# Reshaping an antibody against pyruvate kinase

Our target is pyruvate kinase from Bacillales, possibly a single domain of it: MNSHKYTLDRYEGDYAIFLKRPDELEQLRIHKQNLGQELEEGVIVQITEDGKGYTIELLQEDTKNAKKQINDLINELKNKNK

Our starting antibody Fv, numbered sequentially along each chain (H: for heavy, L: for light, with target residues unprefixed), is: VH: QVQLVQSGAEVKKPGSSVKVSCKASGGSIRNLVISWVRQAPGQGLEWMGWINSARGKTNYAQKFQGRVIITADESSNTAYMELNSLKSEDTAVYYCAKLYKDFEGGGERTRTIGFDIWGQGTMVTVSS VL: DIVLTQTPLSLPVSLGDQASISCRSSQSLLQSDGNTYLHWYLQKPGQSPKLLIYKVSNRFSGVPDRFSGSGSGTDFTLKISRVEAEDLGVYFCSQKDEYGVFTFGAGTKLELK

In silico complex, binder last:
């Protein structure tokens, strides 16, 4: 039984594409039917795999922190271009 | 099949900067992780950093932190590596390479395997 | 950063010989997901490196079966069962850690006696 944090990067067709944290280089794709919930791109989830399927838990605080980091980076880039 | 074509050789003075381009074809750079690796004459390979443009995420080797900037432009399908404050020891061939990402046989996980496609290399010579 | 130490640095051979190249890491390369991201590349003179073996033992597409990789933890080996002229060049091992940092070994030059 494996449990890891992932970022939902994008949807490609009927698949959600998750990136394994922290490096976000490994991909896991899960068919939309098997998500069990609607998930917005950019959310951070815990995915537990038990050999029969996936249990996906939205990590609210991790998602909030990741969104804050992205917004801070965007503001830094804007200031460099002034 | 993805191909990576790099800009031409450059001769630079110490203290200046260089920006090497890496144009992708056969696929969108948004779907790639592009890495930069250099090789000084007669030496081994040295990883500099990568960019995942879809995520706006970069990762730099500690040695180059503060001197290297890796970017990508989706409209031109081109990645760039800029190295600042050049020194003679920065003389090297600079490669871009992509990380292999393939959902083998309809599988759910990628075979993330390392750098499967490399550009032809760009010689950067730093001399006074 | 994880250091990869390759031995030997130069490996003279005759065509048809078996060749064996070692790569040792400064710490275990087994990651929390159960994978080991240890790869092998061949660079022929004047060419870009080419991927041969990924995740210890998997041959990349188009790589002949005379190439094999093995090992675990900190000790890894690339073997060529019967060296051909097209196999000559410099072999590099490489790894990625959990934070996406890549490092390379210094290389092993496979050359004719």
């Amino acid at each position: 039984m494996n449990s890891h944090k992932y970022t939902l990067d994008r949807y490609e067709g009927d698949y959600a594409i998750f990136l394994k944290r922290p490096d976000e280089l490994e991909q896991l794709r899960i068919h939309k039917q098997n998500l069990g919930q609607e998930l917005e791109e950019g959310v951070i989830v815990q995915i537990t795999e038990d050999g029969k399927g996936y249990t996906i838990e939205l990590l609210q605080e991790d998602t909030k922190n990741a969104k804050k980091q992205i917004n801070d980076l965007i503001n830094e880039l804007k200031n460099k271009n002034k | 099949q993805v191909q990576l074509v790099q800009s031409g050789a450059e001769v630079k003075k110490p203290g200046s900067s260089v920006k090497v381009s890496c144009k992708a074809s056969g696929g969108s750079i948004r779907n790639l992780v592009i890495s930069w690796v250099r090789q000084a004459p007669g030496q081994g390979l040295e990883w500099m950093g990568w960019i995942n443009s879809a995520r706006g995420k970069t990762n730099y080797a500690q040695k180059f932190q503060g001197r290297v900037i890796i970017t990508a432009d989706e409209s031109s399908n081109t990645a760039y590596m800029e190295l600042n404050s050049l020194k003679s020891e920065d003389t090297a061939v600079y490669y871009c390479a992509k990380l292999y990402k393939d959902f083998e046989g309809g599988g759910e996980r990628t075979r993330t395997i390392g750098f499967d496609i490399w550009g032809q290399g760009t010689m950067v010579t730093v001399s006074s | 950063d994880i250091v990869l130490t390759q031995t030997p640095l130069s490996l003279p051979v005759s065509l048809g010989d078996q060749a064996s190249i070692s790569c040792r890491s400064s710490q275990s390369l087994l990651q929390s997901d159960g994978n080991t991201y240890l790869h092998w590349y061949l660079q022929k003179p004047g060419q870009s490196p080419k991927l041969l073996i990924y995740k210890v033992s998997n041959r990349f597409s188009g790589v002949p079966d005379r190439f094999s990789g093995s090992g675990s933890g900190t000790d890894f080996t690339l073997k060529i069962s019967r060296v051909e002229a097209e196999d000559l060049g410099v072999y590099f091992c490489s790894q990625k850690d959990e934070y996406g940092v890549f490092t390379f070994g210094a290389g092993t030059k496979l050359e004719l006696k």

Every structure and binding outcome here comes from computation rather than experiment.

## H:V33D/H:N52S/H:T112D/L:Q31E

Our model estimates that H:V33D/H:N52S/H:T112D/L:Q31E diminishes binding. It cannot place this candidate reliably, so let's look at the starting design, our template. There, H:V33 and H:T112 both rest against L25, in a target loop, while H:N52 grazes E24 and L:Q31 has no lasting contact. Two carboxylates beside a leucine could be costly, but we cannot single out any one change.

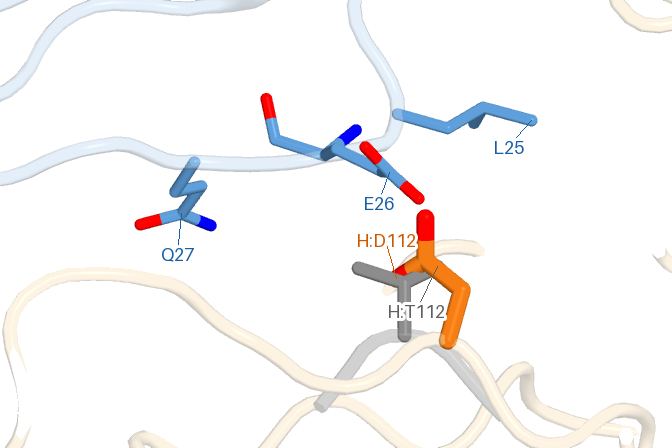
H:T112D near target L25, E26 and Q27, with the old side chain gray, the new one orange and target residues blue. Only one of the repeated predictions is pictured each time, with dashes for its possible hydrogen bonds; some don't hold up in repeat predictions, and the text doesn't count them.

## H:F103T

We annotate H:F103T as affinity-neutral in prediction. Neither side chain holds on to the target from this spot in CDR-H3. Elsewhere, the L:S32 backbone gains a hydrogen bond to target H4, to no evident benefit. We keep the template.

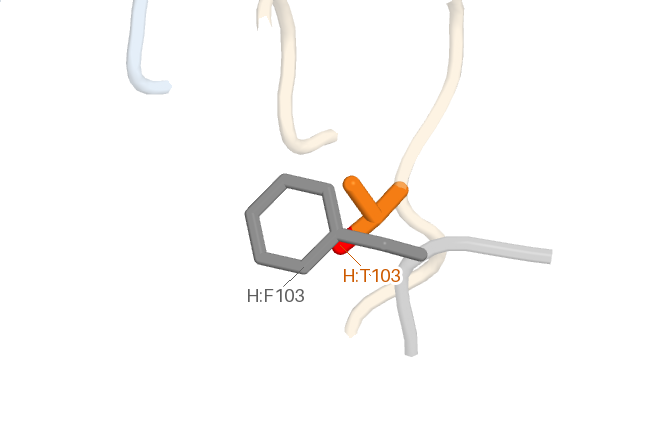
H:F103T, with the old binder laid onto the new pose and no target residue close enough to draw.

## H:E108F

Within the binder, H:E108F decreases the predicted affinity for the target. Both residues pair backbone to backbone with R29. But glutamate also leans on Y54 and hydrogen-bonds to it, whereas phenylalanine lies against Y15. Farther along CDR-H3, H:T112 lets go of L25 and bonds to E26. Perhaps the ring unsettles the loop, and we leave it behind.

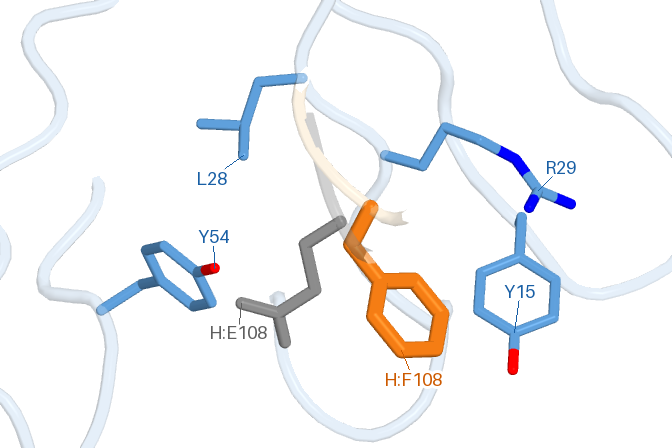
H:E108F with target Y15, L28, R29 and Y54.

## H:R55T

With H:R55T, the modelled complex seems just as tightly bound. That may surprise you: this CDR-H2 arginine lies against D9 and L19 and forms salt bridges with D9 and E24, while threonine only brushes D9, R10 and L19. A new bridge from H:R30 to E12 may compensate. The template stands.

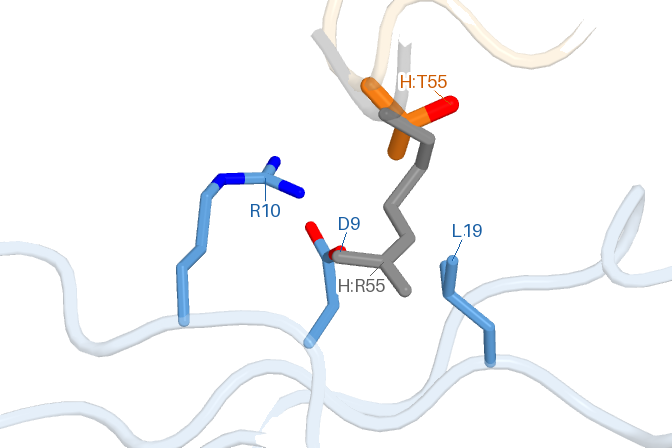
H:R55T with target D9, R10 and L19, the old binder laid onto the new pose.

## H:V33K

After H:V33K, the binder is predicted to bind more loosely. Like valine, this CDR-H1 lysine touches L25, and it adds a hydrogen bond to the E24 backbone. But H:L99 loses L25, H:R55 loses its bridge to D9, and H:K57 sits near the like-charged R21. These shifts may outweigh the gains, so valine stays.

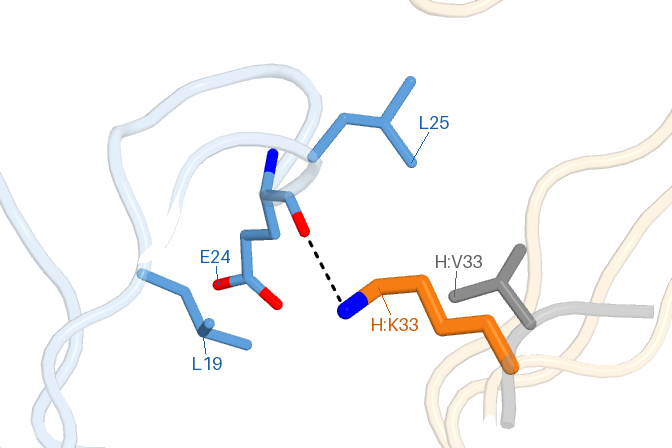
H:V33K with target L19, E24 and L25.

## H:W50V/H:R55Y/H:G56N/H:F103L

Our entry for H:W50V/H:R55Y/H:G56N/H:F103L is a predicted regression from the template. No dependable arrangement of the complex emerges. H:G56 and H:F103 had no stable contacts to lose, but we give up the H:R55 salt bridges and the tryptophan against L25. Shrinking that ring could leave the leucine poorly covered, though this candidate cannot isolate the effect.

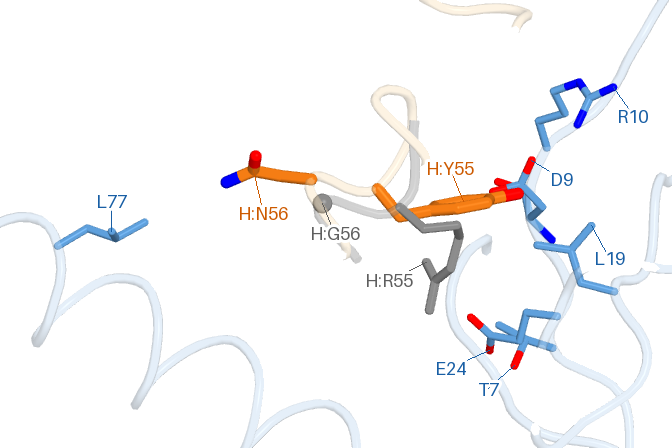
H:R55Y/H:G56N laid onto the template's pose, with target T7, D9, R10, L19, E24 and L77.

## H:T112M

Our model estimates that H:T112M boosts binding. Threonine touches L25 and hydrogen-bonds to its backbone. Methionine also touches it, now with a bond between the two backbones, and its longer, nonpolar side chain plausibly suits the leucine better. Meanwhile, E26 loses its hydrogen bond with L:Y37 and gains a salt bridge with H:R109. This becomes our template.

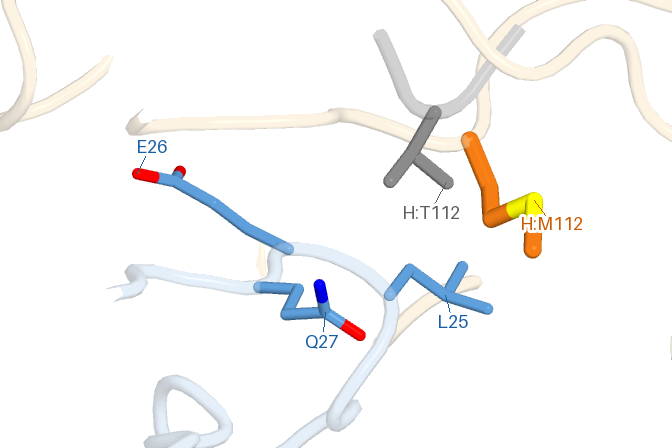
H:T112M with target L25, E26 and Q27.

## H:R109Y

We annotate H:R109Y as affinity-reducing in prediction. Look at what this arginine does: it bridges to E26 and E49, hydrogen-bonds to Y6, and lies against L28. Tyrosine keeps L28 and hydrogen-bonds to E49, but it offers the two acids no charge. H:R111 also loses its bridge to E26, and H:M112 its backbone pairing with L25. The site appears to favor a long cation, so arginine stays.

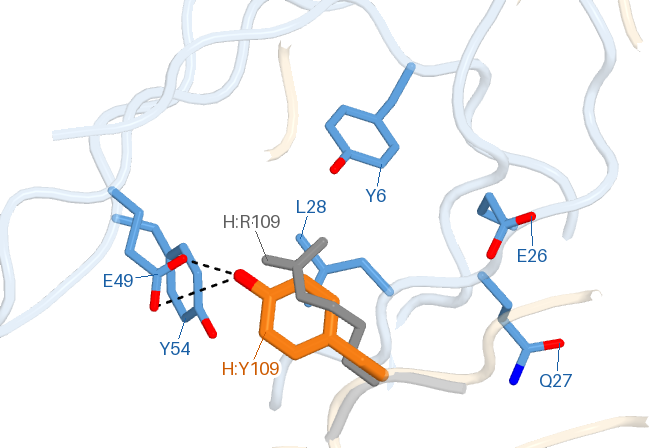
H:R109Y with target Y6, E26, Q27, L28, E49 and Y54.

## H:T110R

Within the binder, H:T110R decreases the computed affinity. Both residues pair with the backbone of Q27, in a target strand, so the contacts don't explain the loss. Repulsion from nearby R29 is only a guess. We keep the template.

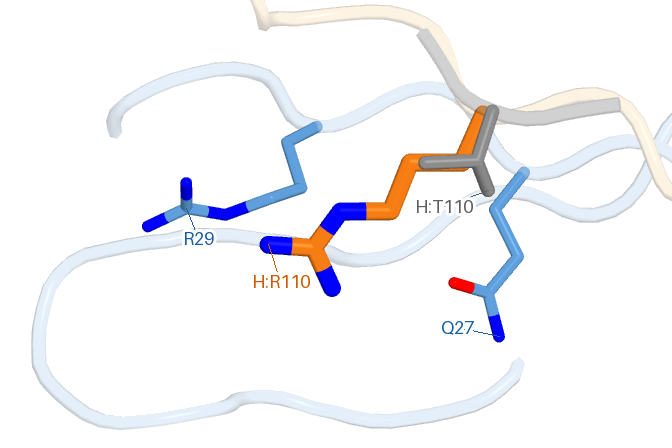
H:T110R with target Q27 and R29.

## H:T110Q

With H:T110Q, the predicted complex seems just as tightly bound. Glutamine preserves the backbone bond and also settles against Q27. Extra contact alone is apparently not enough, and the template is unchanged.

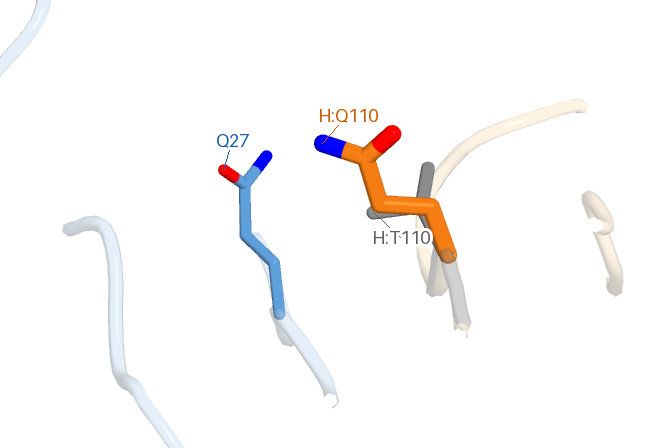
H:T110Q with target Q27.

## H:V33R

After H:V33R, we expect the binder to bind as before. Arginine keeps valine's contact with L25 and reaches the E24 backbone, just as lysine did, again at the expense of the H:R55 bridge to D9. This time H:L99 holds on to L25 and H:N31 gains a bond to R10, which might explain the milder outcome. We stay with valine.

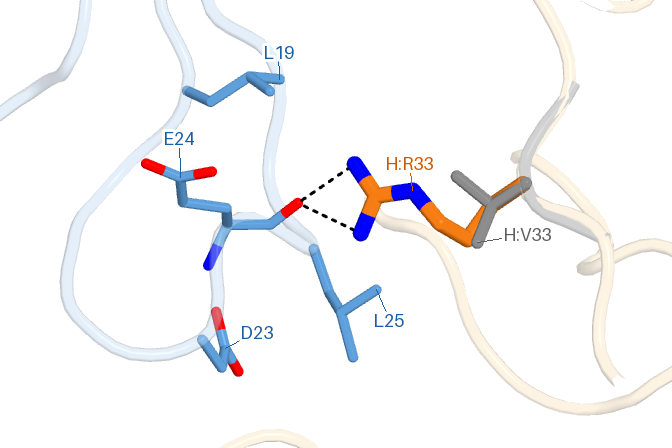
H:V33R with target L19, D23, E24 and L25, the old binder laid onto the new pose.

## H:L99V/L:S32G/L:Y37K/L:D97Y

Our entry for H:L99V/L:S32G/L:Y37K/L:D97Y is a large predicted regression, with no trustworthy placement on the target. In the template, H:L99 sits against L25, while the three light-chain residues only skim target H4, E26 and D23, respectively. Shortening the leucine might open a gap, or the other changes might distort the light-chain loops. We cannot tell, and we carry none forward.

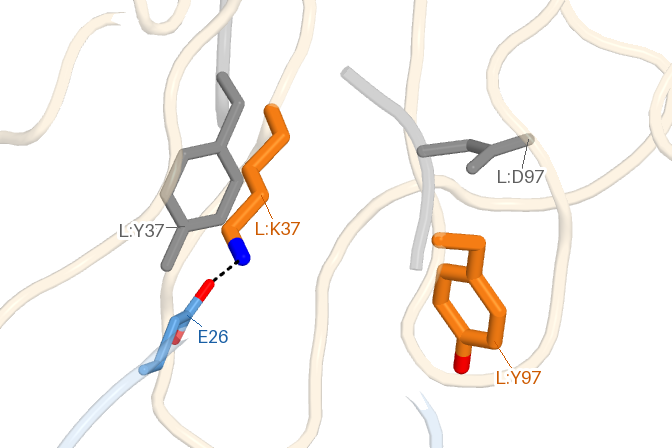
L:Y37K/L:D97Y with target E26.

## H:T110I

Our model estimates that H:T110I greatly boosts binding. Isoleucine retains threonine's backbone bond and adds contact with Q27, although H:K57 loses its bond to the P22 backbone. Remember that glutamine made similar contacts for no gain, and arginine fared worse. Our inference is that chemistry matters here: isoleucine is nonpolar and, like threonine, has the beta branching that favors a strand. We adopt it as the template.

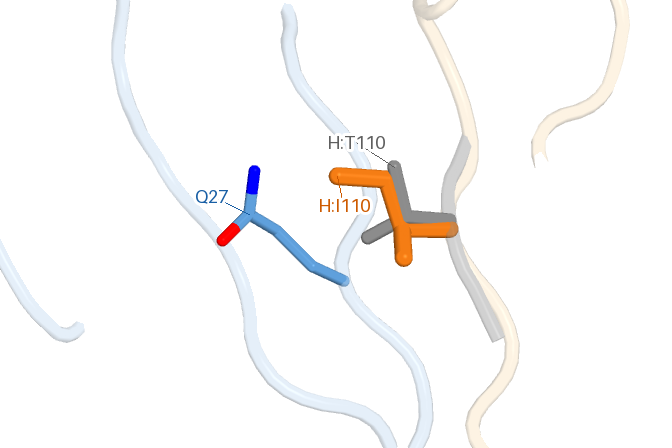
H:T110I with target Q27.

## H:D102E/H:E108I/H:G114A/L:Y99N

We annotate H:D102E/H:E108I/H:G114A/L:Y99N as affinity-enhancing in prediction. Positions H:102 and H:114 make no lasting contact before or after, and H:108 keeps its backbone bond to R29. In CDR-L3, asparagine only grazes P22 and D23, where tyrosine pressed against P22. However, the neighboring L:G100 backbone now bonds to D23, and H:K57 regains P22. We cannot apportion the credit, so all four changes enter the template.

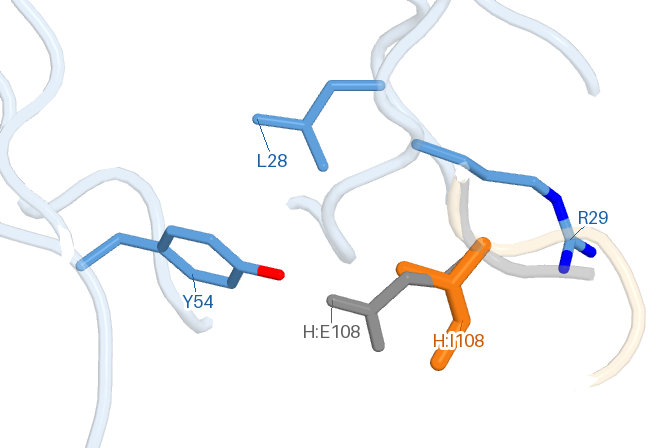
H:E108I with target L28, R29 and Y54.

## H:I108L

Within the binder, H:I108L does not alter the predicted affinity. Both isomers make the same backbone bond to R29, suggesting that branching matters little here. Isoleucine stays.

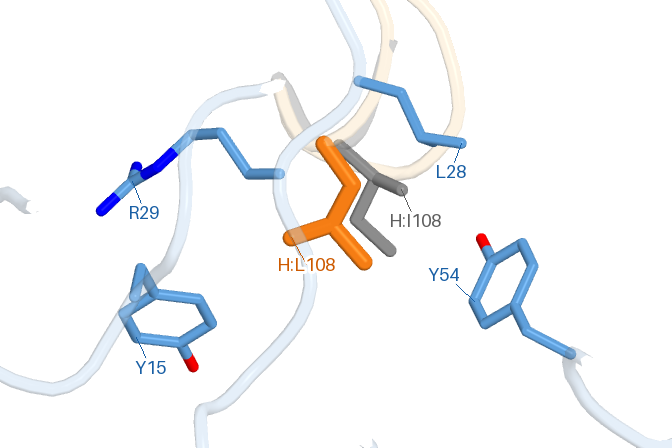
H:I108L with target Y15, L28, R29 and Y54.

## H:I108R

With H:I108R, the modelled complex seems just as tightly bound. Arginine keeps the R29 pairing and adds a salt bridge to E49 and a hydrogen bond to Y54, while H:K57 loses its bond to P22. The new polar contacts may only repay the cost of shedding water. We keep the template.

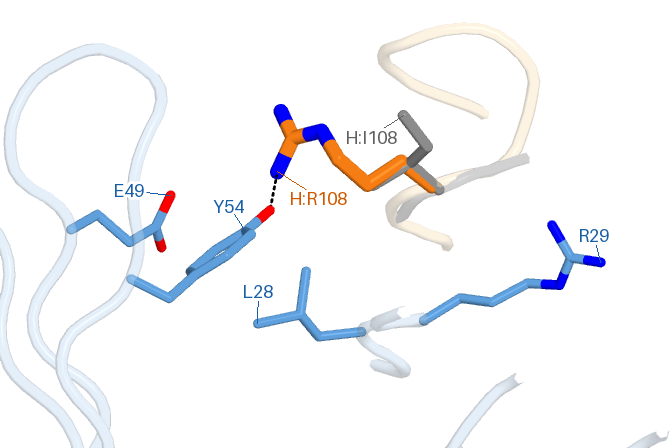
H:I108R with target L28, R29, E49 and Y54.

## What this target wants

Our best design carries H:D102E/H:E108I/H:T110I/H:T112M/H:G114A/L:Y99N. It has a confidently modelled interface and is predicted to bind far better than the start.

Here is its sequence: VH: QVQLVQSGAEVKKPGSSVKVSCKASGGSIRNLVISWVRQAPGQGLEWMGWINSARGKTNYAQKFQGRVIITADESSNTAYMELNSLKSEDTAVYYCAKLYKEFEGGGIRIRMIAFDIWGQGTMVTVSS VL: DIVLTQTPLSLPVSLGDQASISCRSSQSLLQSDGNTYLHWYLQKPGQSPKLLIYKVSNRFSGVPDRFSGSGSGTDFTLKISRVEAEDLGVYFCSQKDENGVFTFGAGTKLELK

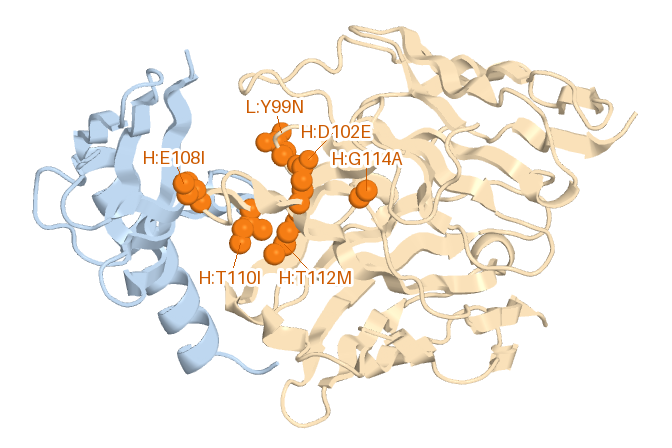
The final complex, with the target pale blue, the binder pale orange and side chains that differ from the start as orange spheres.

So what do the predictions favor? First, CDR-H3 should run along the target like an extra strand, pairing the backbones of H:108, H:110 and H:112 with R29, Q27 and L25. Isoleucine is favored at H:110 and methionine at H:112. At H:108, isoleucine, leucine and arginine serve about equally.

Second, the favored design surrounds L25 with nonpolar side chains: H:V33, H:W50, H:L99 and H:M112. Every candidate that shrinks these positions or makes them acidic fares worse, though always alongside other changes.

Third, the predictions favor arginine at H:109, facing E26 and E49. H:R111, L:K96 and L:D33 add bridges to E26, D23 and K20, but not every bridge is essential, as H:R55T suggests.

Finally, the predictions argue against phenylalanine at H:108, tyrosine at H:109, arginine at H:110 and lysine at H:33.